Biochemist: The target is a CN hydrolase domain-containing protein from Helicobacter: MKIAALQLSLEKSQKEIKNYLEIAHSQKVKLILFGEYFFGSFFKTLEQTKKSQLVSKIETQNKNLIALSNEYPMIFVSPILEIVGTKIYKSIAIINKGKALKYRAQRLMPYEHWNEARFFANTLPKLIKTPPIFNAGGFKFSVLFGYELHFDEFWLKFKQNNVDCVLLASASTFDSSLRWRNIIKMRAFLNSSYILRANRIGQYQDAITQTLWNFYGDSLLANPNGEIDDCLGDREELLIVTLDKKYLKEIKECWKFR

The starting design is an 83-residue minibinder: RRRRRDRSYDELKEFLKNQFDWYEDFFDQGPDSEKRKEYRKFYEEVFKEFEKNHDDDGDVDDLEDILDELQDMMENFFFDDDE

Here is the predicted structure of the unmutated complex.
């Protein structure tokens, strides 16, 4: 089964995104994953924008994403912002032919410099719910946010429920690339699962603090044996990878972790 | 299809409830309201079978077969739209 991650810089036009979707479709990609804040502004810009302007912009972005899903016959897996009344939720949409299954983040960053827990209205339960599981191409998929990668309870649930591939939407920054790779490889190994990780590239400079946010890319596929099968560098690219059912079965039988 | 047999009845029920909660808004989407109503009714029937089997000291393997049927219906509903 061919799947892809799309690694772009900030705020790409609809035309630029469609050019990559045409390539993915021509290559017979069945599922495409996007990183955090891909279809909108970075978190720091959201914090600095009036909520009324955010609601209108978010609704337009969500409509455009649904329209792309109706145009291209592949599953879209994307972080979105959900609007319910005046509340904004951090979510992942799983979209096929305009129909969306949604997951709300259950762990949010509480850091002073990147405080998603204060901004988003998500319920942060003490006991997590297993994220949505869906089947495609003979594989069981689930979804996870980058921060949630770091919490053992999700991976226990994925193991117990025979998840074959975790779709990891991330926005990782600074000198963290080795740490992220090491965690992803070990999660894949211990769960005997694929992990497709989407990240972004580019720089964001906070106009108030002058802090430079540097997104380093490194979108990648980790295999069930804890190895990196393929990865991107720091350029705008489409990562196309193949999930191998026979290899997955062999690794599951070899280690018996699940 | 095979799940680990060390899962309790209550763990399987909680898993099913959590998956249904994620899918609830999905059932209200798209143009085919009769298919949405059918799948919602099937979910409610599955919950009733879990409650009945718990009260009857039911076999965990029978509940896992019901979960597998539910997952097959979810796949058909999610990908079945060439009508």
């Amino acid at each position: 089964m061919k799947i892809a991650a799309l690694q772009l810089s900030l705020e790409k036009s609809q035309k630029e995104i469609k050019n990559y979707l045409e390539i993915a479709h021509s290559q017979k990609v069945k599922l495409i994953l996007f990183g955090e804040y891909f279809f909108g502004s970075f978190f720091k810009t959201l914090e600095q924008t009036k909520k009324s302007q955010l609601v209108s912009k978010i609704e337009t972005q969500n409509k455009n994403l649904i329209a792309l899903s109706n145009e291209y016959p592949m599953i879209f897996v994307s972080p979105i912002l959900e609007i319910v009344g005046t509340k904004i939720y951090k979510s992942i949409a799983i979209i096929n032919k305009g129909k969306a299954l949604k997951y709300r983040a259950q762990r949010l960053m509480p850091y002073e410099h990147w405080n998603e827990a204060r901004f988003f209205a998500n319920t942060l339960p003490k006991l997590i719910k297993t994220p949505p599981i869906f089947n495609a191409g003979g594989f069981k998929f689930s979804v996870l946010f980058g921060y949630e990668l770091h919490f053992d309870e999700f991976w226990l649930k994925f193991k117990q429920n025979n998840v074959d591939c975790v779709l990891l939407a991330s926005a990782s920054t600074f000198d963290s690339s080795l740490r992220w790779r090491n965690i992803i490889k070990m999660r894949a190994f211990l769960n005997s699962s694929y992990i497709l990780r989407a990240n972004r590239i580019g720089q964001y400079q906070d106009a108030i603090t002058q802090t430079l946010w540097n997104f380093y890319g490194d979108s990648l596929l980790a295999n069930p044996n804890g190895e990196i099968d393929d990865c991107l560098g720091d350029r705008e690219e489409l990562l196309i990878v193949t999930l191998d059912k026979k290899y997955l079965k062999e690794i599951k039988e070899c280690w018996k972790f699940r | 299809r095979r799940r680990r047999r060390d899962r309790s009845y209550d763990e399987l029920k909680e898993f099913l409830k959590n998956q249904f909660d994620w899918y609830e808004d999905f059932f209200d989407q798209g143009p085919d309201s009769e298919k949405r109503k059918e799948y919602r009714k099937f979910y409610e029937e599955v919950f009733k079978e879990f409650e009945k089997n718990h009260d009857d000291d039911g076999d965990v393997d029978d509940l896992e077969d019901i979960l597998d049927e539910l997952q097959d219906m979810m796949e058909n509903f999610f990908f079945d739209d060439d009508e």

Where do they meet?

Structural biologist: The binder's second helix lies against target loop K129 to I133 and strand K99 to Y103. Its fourth helix reaches target I75, I94, N96 and N135. Every structure and binding effect here is computed, not measured.

Biochemist: What happens with the binder mutations F15L/D21R/F78H/F79K?

Structural biologist: Computed binding goes down sharply, with no reliable pose. Originally, F15 rests on target I133, D21 pairs with target K129, and F78 and F79 cover target I94 and I75. Charge reversal and lost hydrophobic packing could both contribute. The start remains our baseline.

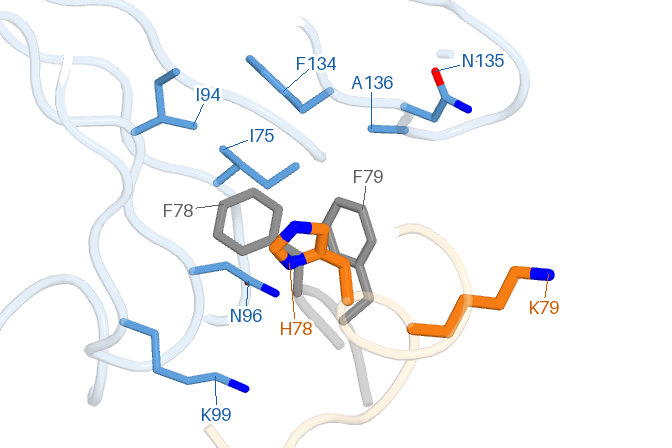
F79K/F78H overlaid on the earlier pose near target I75, I94 and N96, with old side chains gray, new ones orange and target residues blue. These views use one predicted model apiece and draw its polar contacts as dashes; some don't hold up in repeat predictions, and the text doesn't count them.

Biochemist: And Y23W?

Structural biologist: Predicted binding is reduced. The tyrosine touches target L101 and hydrogen-bonds to the I133 backbone. Tryptophan is bulkier and lacks the hydroxyl, which may explain the loss, though its placement is uncertain.

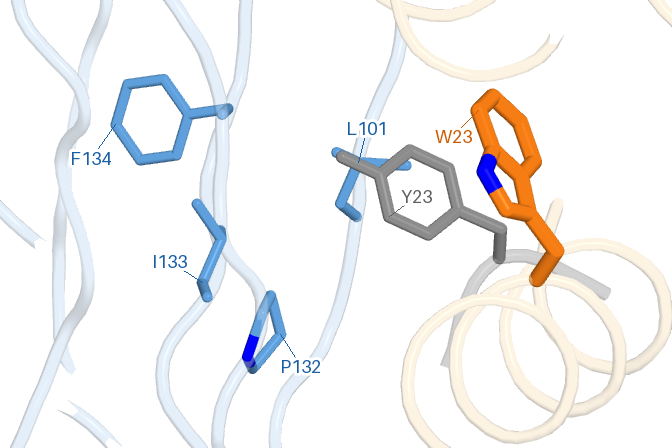
Y23W beside target L101 and I133.

Biochemist: What about Q19F?

Structural biologist: It underperforms badly in silico. Glutamine hydrogen-bonds to the target backbone at T130, P131 and I133 while resting against P132. The variant has no dependable pose, but a phenyl ring cannot supply those bonds.

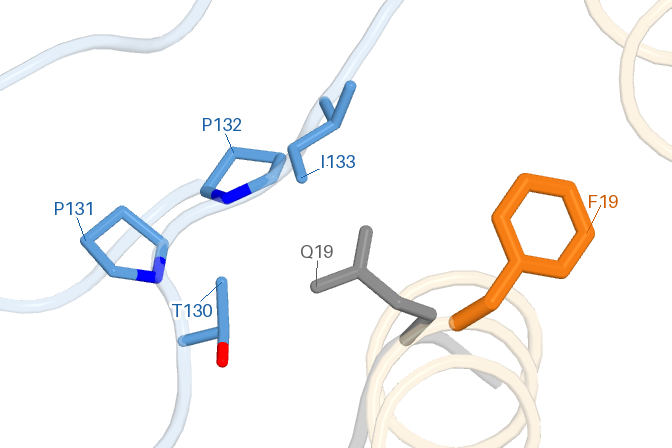
Q19F at target loop T130 to I133.

Biochemist: How does W22Y fare?

Structural biologist: Predicted binding is essentially unchanged, so W22 stays. Both rings contact target Y103, P131 and P132 and hydrogen-bond to the T130 backbone, while tyrosine trades target K129 for L101. Either aromatic hydrogen-bond donor seems to serve.

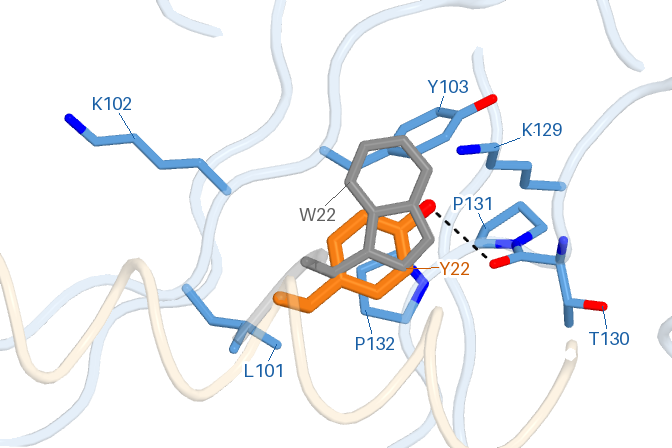
W22Y among target L101, Y103 and K129 to P132.

Biochemist: What does Y23D do?

Structural biologist: Computed binding drops steeply, and no clear pose emerges. Aspartate probably cannot reach the target I133 backbone, and it puts a charge where the ring covered target L101.

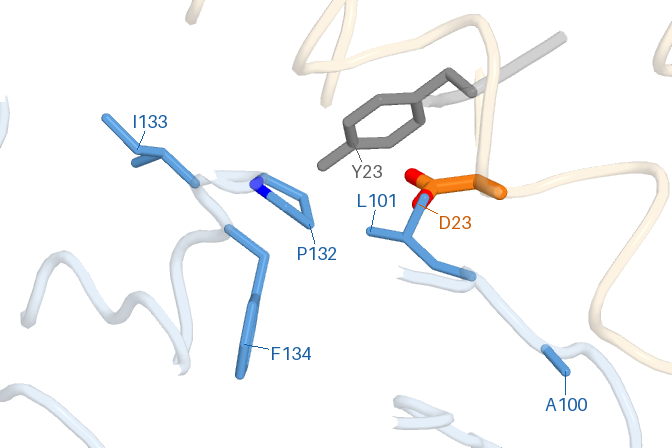
Y23D overlaid on the earlier pose near target L101 and I133.

Biochemist: And R7Y/D21R/Y23A/D80Q together?

Structural biologist: That design is far inferior by the score and cannot be placed reliably. It replaces the arginine bonded to target N161, the aspartate paired with target K129 and the tyrosine over target L101; D80 only grazes target K99. Losing Y23 is a plausible cause, but the effects cannot be separated.

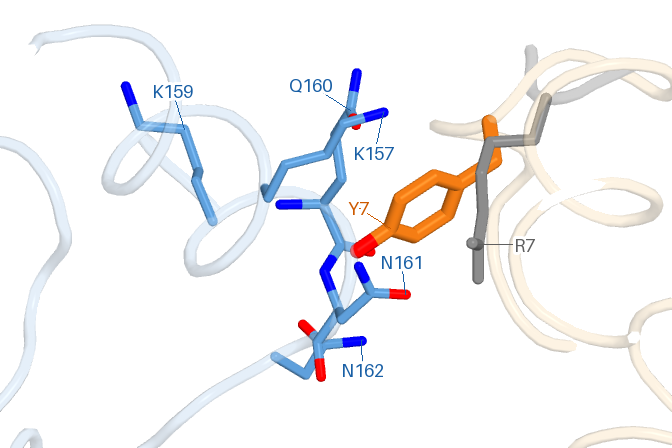
R7Y overlaid on the earlier pose near target K157, Q160 and N161.

Biochemist: How about Q19Y?

Structural biologist: Predicted binding is greatly reduced, leaving the pose uncertain. Tyrosine can hydrogen-bond, but a hydroxyl at the tip of a rigid ring presumably cannot reproduce the amide's bonds to the target loop.

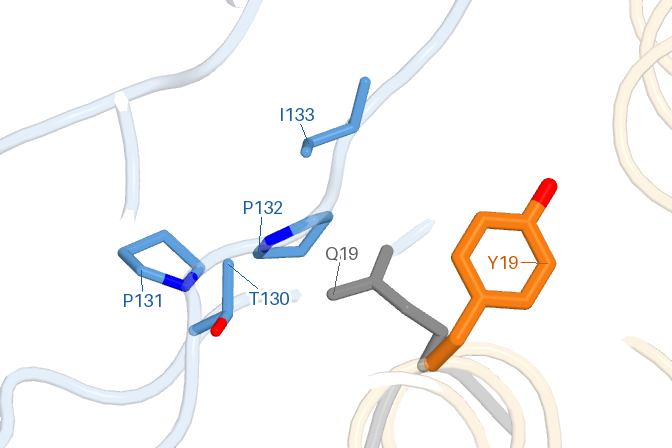
Q19Y beside target T130, P131, P132 and I133.

Biochemist: And Q19H?

Structural biologist: Computed binding goes far down, without a trustworthy pose. Like glutamine, histidine offers a donor and an acceptor, but their reach and direction probably mismatch the target backbone.

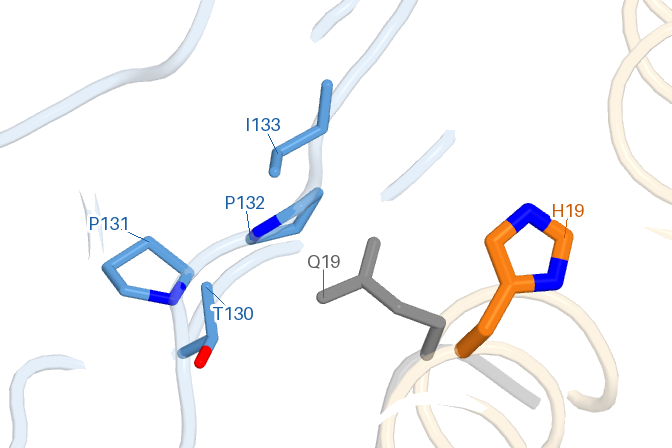
Q19H with target residues T130 to I133.

Biochemist: What happens with Q19A?

Structural biologist: It underperforms severely in silico, and its placement is unresolved. Alanine is unlikely to crowd anything, so excess bulk cannot be the whole explanation here. The amide's hydrogen bonds appear to matter in themselves.

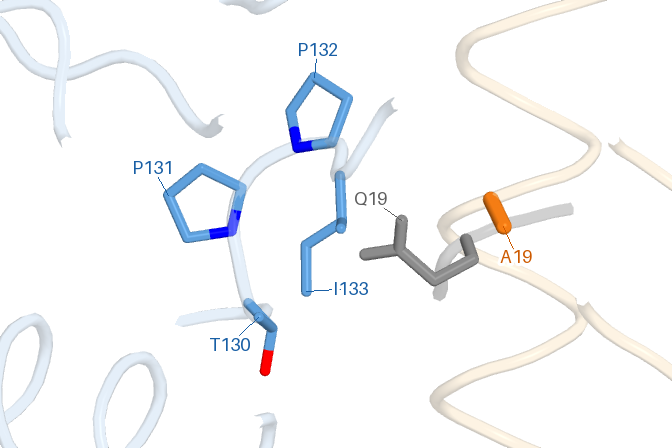
Q19A overlaid on the earlier pose at target T130 to I133.

Biochemist: What about N18S?

Structural biologist: The modelled interface improves, and this becomes the baseline. Asparagine touches target K129, whereas serine touches both K129 and T130. Elsewhere, binder E11 gains a hydrogen bond to target Q160 and binder E14 one to the T130 backbone, while binder F15 loses T130. The smaller residue may let the helix settle differently.

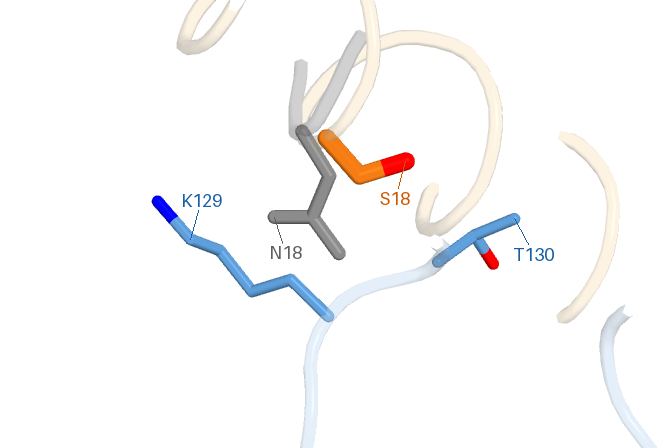
N18S beside target K129 and T130.

Biochemist: How does R3L compare with that baseline?

Structural biologist: It is superior by the score and is carried forward. Neither residue, in the binder's first helix, makes lasting contact with the target. Binder F15 regains target T130 and binder Q29 settles against target K99 and A100, while binder R5 and E11 lose target Q160. These shifts do not clearly explain the gain.

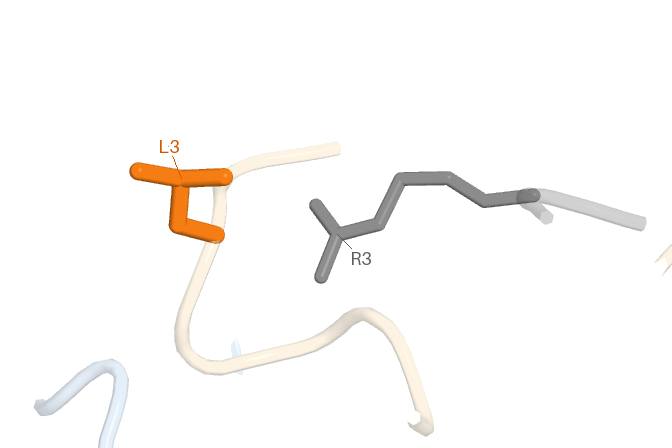
R3L with the old binder overlaid on the new pose and no target residue close enough to show.

Biochemist: And F78L?

Structural biologist: The modelled interface deteriorates, so F78 stays. In the baseline its ring lies against target I75, I94, I95, N96 and K99. Leucine keeps the backbone hydrogen bond to N96 but otherwise rests only on target F134. The broad ring seems to fill this largely hydrophobic patch better.

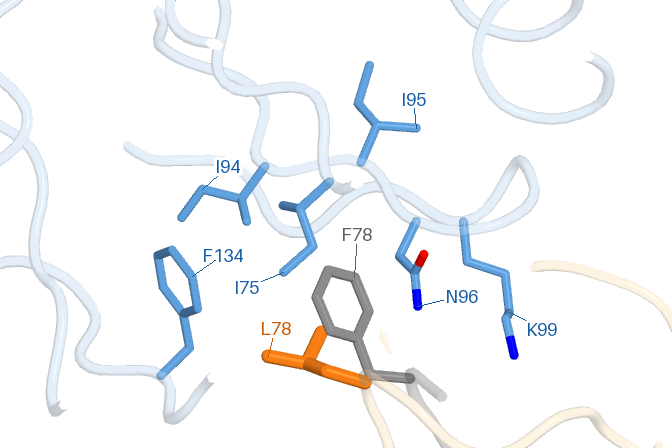
F78L among target I75, I94, I95, N96, K99 and F134.

Biochemist: What comes of G30H/E75D/N76K/F79L?

Structural biologist: Computed binding goes up, and all four join the baseline. H30 reaches target K99, where glycine had no stable contact. D75 preserves the glutamate's hydrogen bond to target N135, and position 76 stays off the interface. L79 merely brushes the target, giving up the phenylalanine's packing against I75, N96 and A136 and its backbone bond to K97. Binder W22 gains target K129 and binder M74 gains target L101, while binder Q29 loses contacts. No single mutation can take the credit.

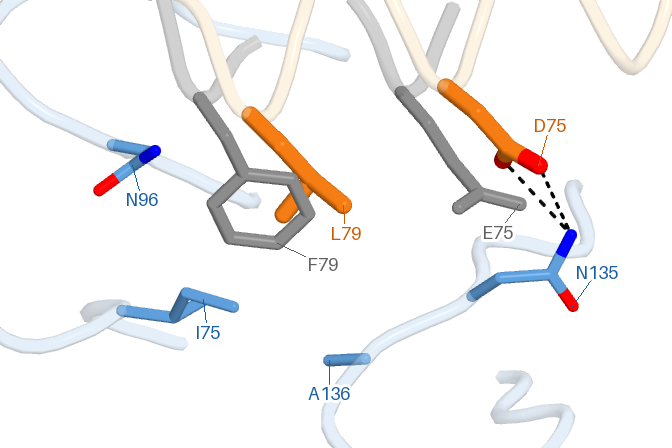
F79L/E75D near target I75, N96, N135 and A136.

Biochemist: What does F78L do in this background?

Structural biologist: Predicted binding is again reduced. Leucine retains target I94 and the backbone bond to N96 and adds F134, but loses packing against target I75, I95 and N96. The preference for phenylalanine thus holds with either neighbour at binder position 79.

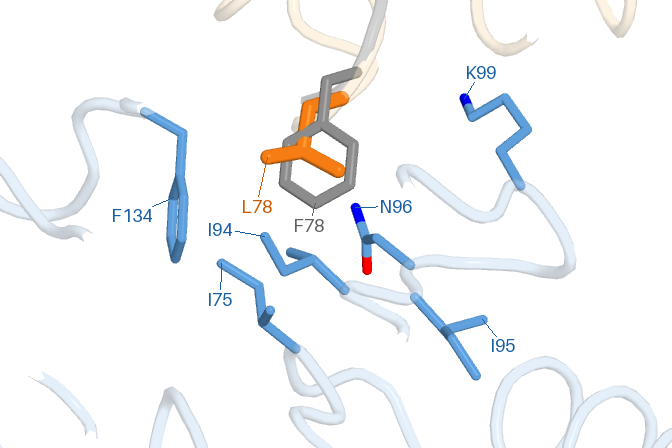
F78L with target I75, I94 to N96 and F134.

Biochemist: And L3A?

Structural biologist: Computed binding holds about level, and the baseline keeps L3. Neither side chain engages the target steadily, and contacts elsewhere are both gained and lost. Perhaps the earlier gain owes more to removing arginine than to adding leucine.

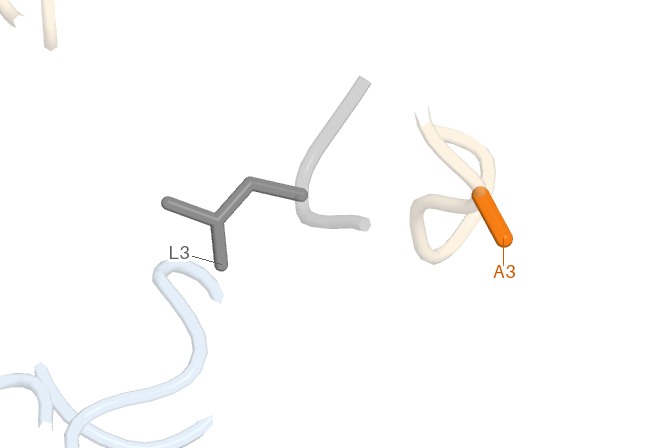
L3A with the old binder overlaid on the new pose, too far from the target for any of its residues to appear.

Biochemist: How does Q19N fare?

Structural biologist: The modelled interface deteriorates greatly. Asparagine only skims target P131, P132 and I133, and glutamine's hydrogen bonds to the backbone disappear. New bonds from binder E14 and Q29 do not compensate. The same amide on a chain one carbon shorter apparently cannot reach.

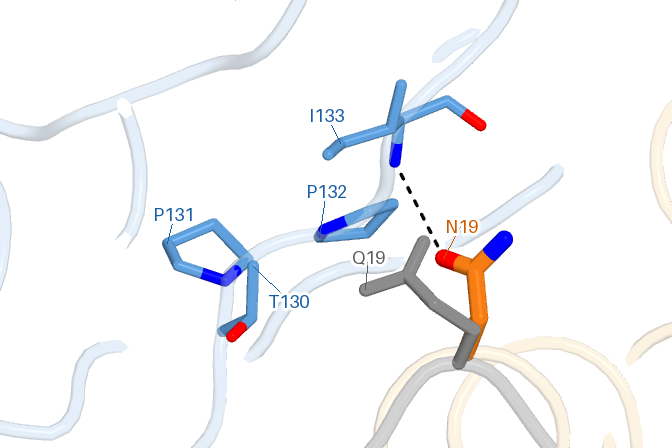
Q19N facing target T130 to I133.

Biochemist: Which design is best overall?

Structural biologist: The one carrying R3L/N18S/G30H/E75D/N76K/F79L. Its predicted binding is greatly improved over the start, and its interface is modelled with confidence. Its sequence is: RRLRRDRSYDELKEFLKSQFDWYEDFFDQHPDSEKRKEYRKFYEEVFKEFEKNHDDDGDVDDLEDILDELQDMMDKFFLDDDE

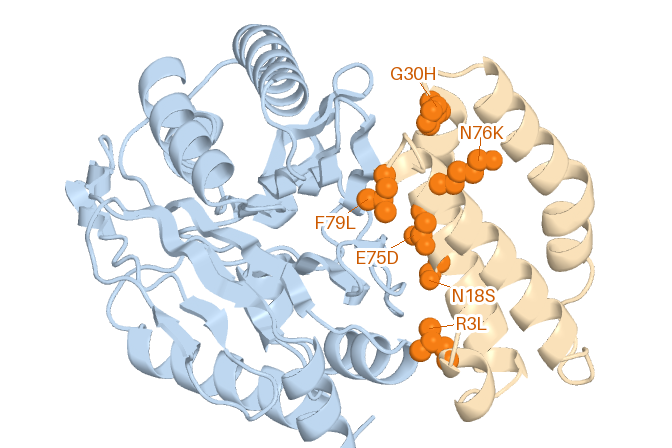
The final complex, with the target pale blue, the binder pale orange and side chains that differ from the start as orange spheres.

Biochemist: So what does this target want from a binder?

Structural biologist: Above all, the predictions favor glutamine at binder position 19, bonding to the backbone of target loop T130 to I133. Beside it, they favor tryptophan or tyrosine at 22 and tyrosine at 23, rings that combine packing with hydrogen bonds to that same backbone. At 78 they prefer phenylalanine, over target I75, I94 and I95, and at 18 serine rather than asparagine.

The final model also places binder F15 on target I133 and binder F26 on target L101, with binder E14, D21 and D80 pairing with target lysines, although no single mutation tests these contacts. The predictions argue against changing the length or chemistry of Q19, replacing Y23 or shrinking F78 to leucine. Less certainly, they disfavor a positive charge at 21, opposite target K129.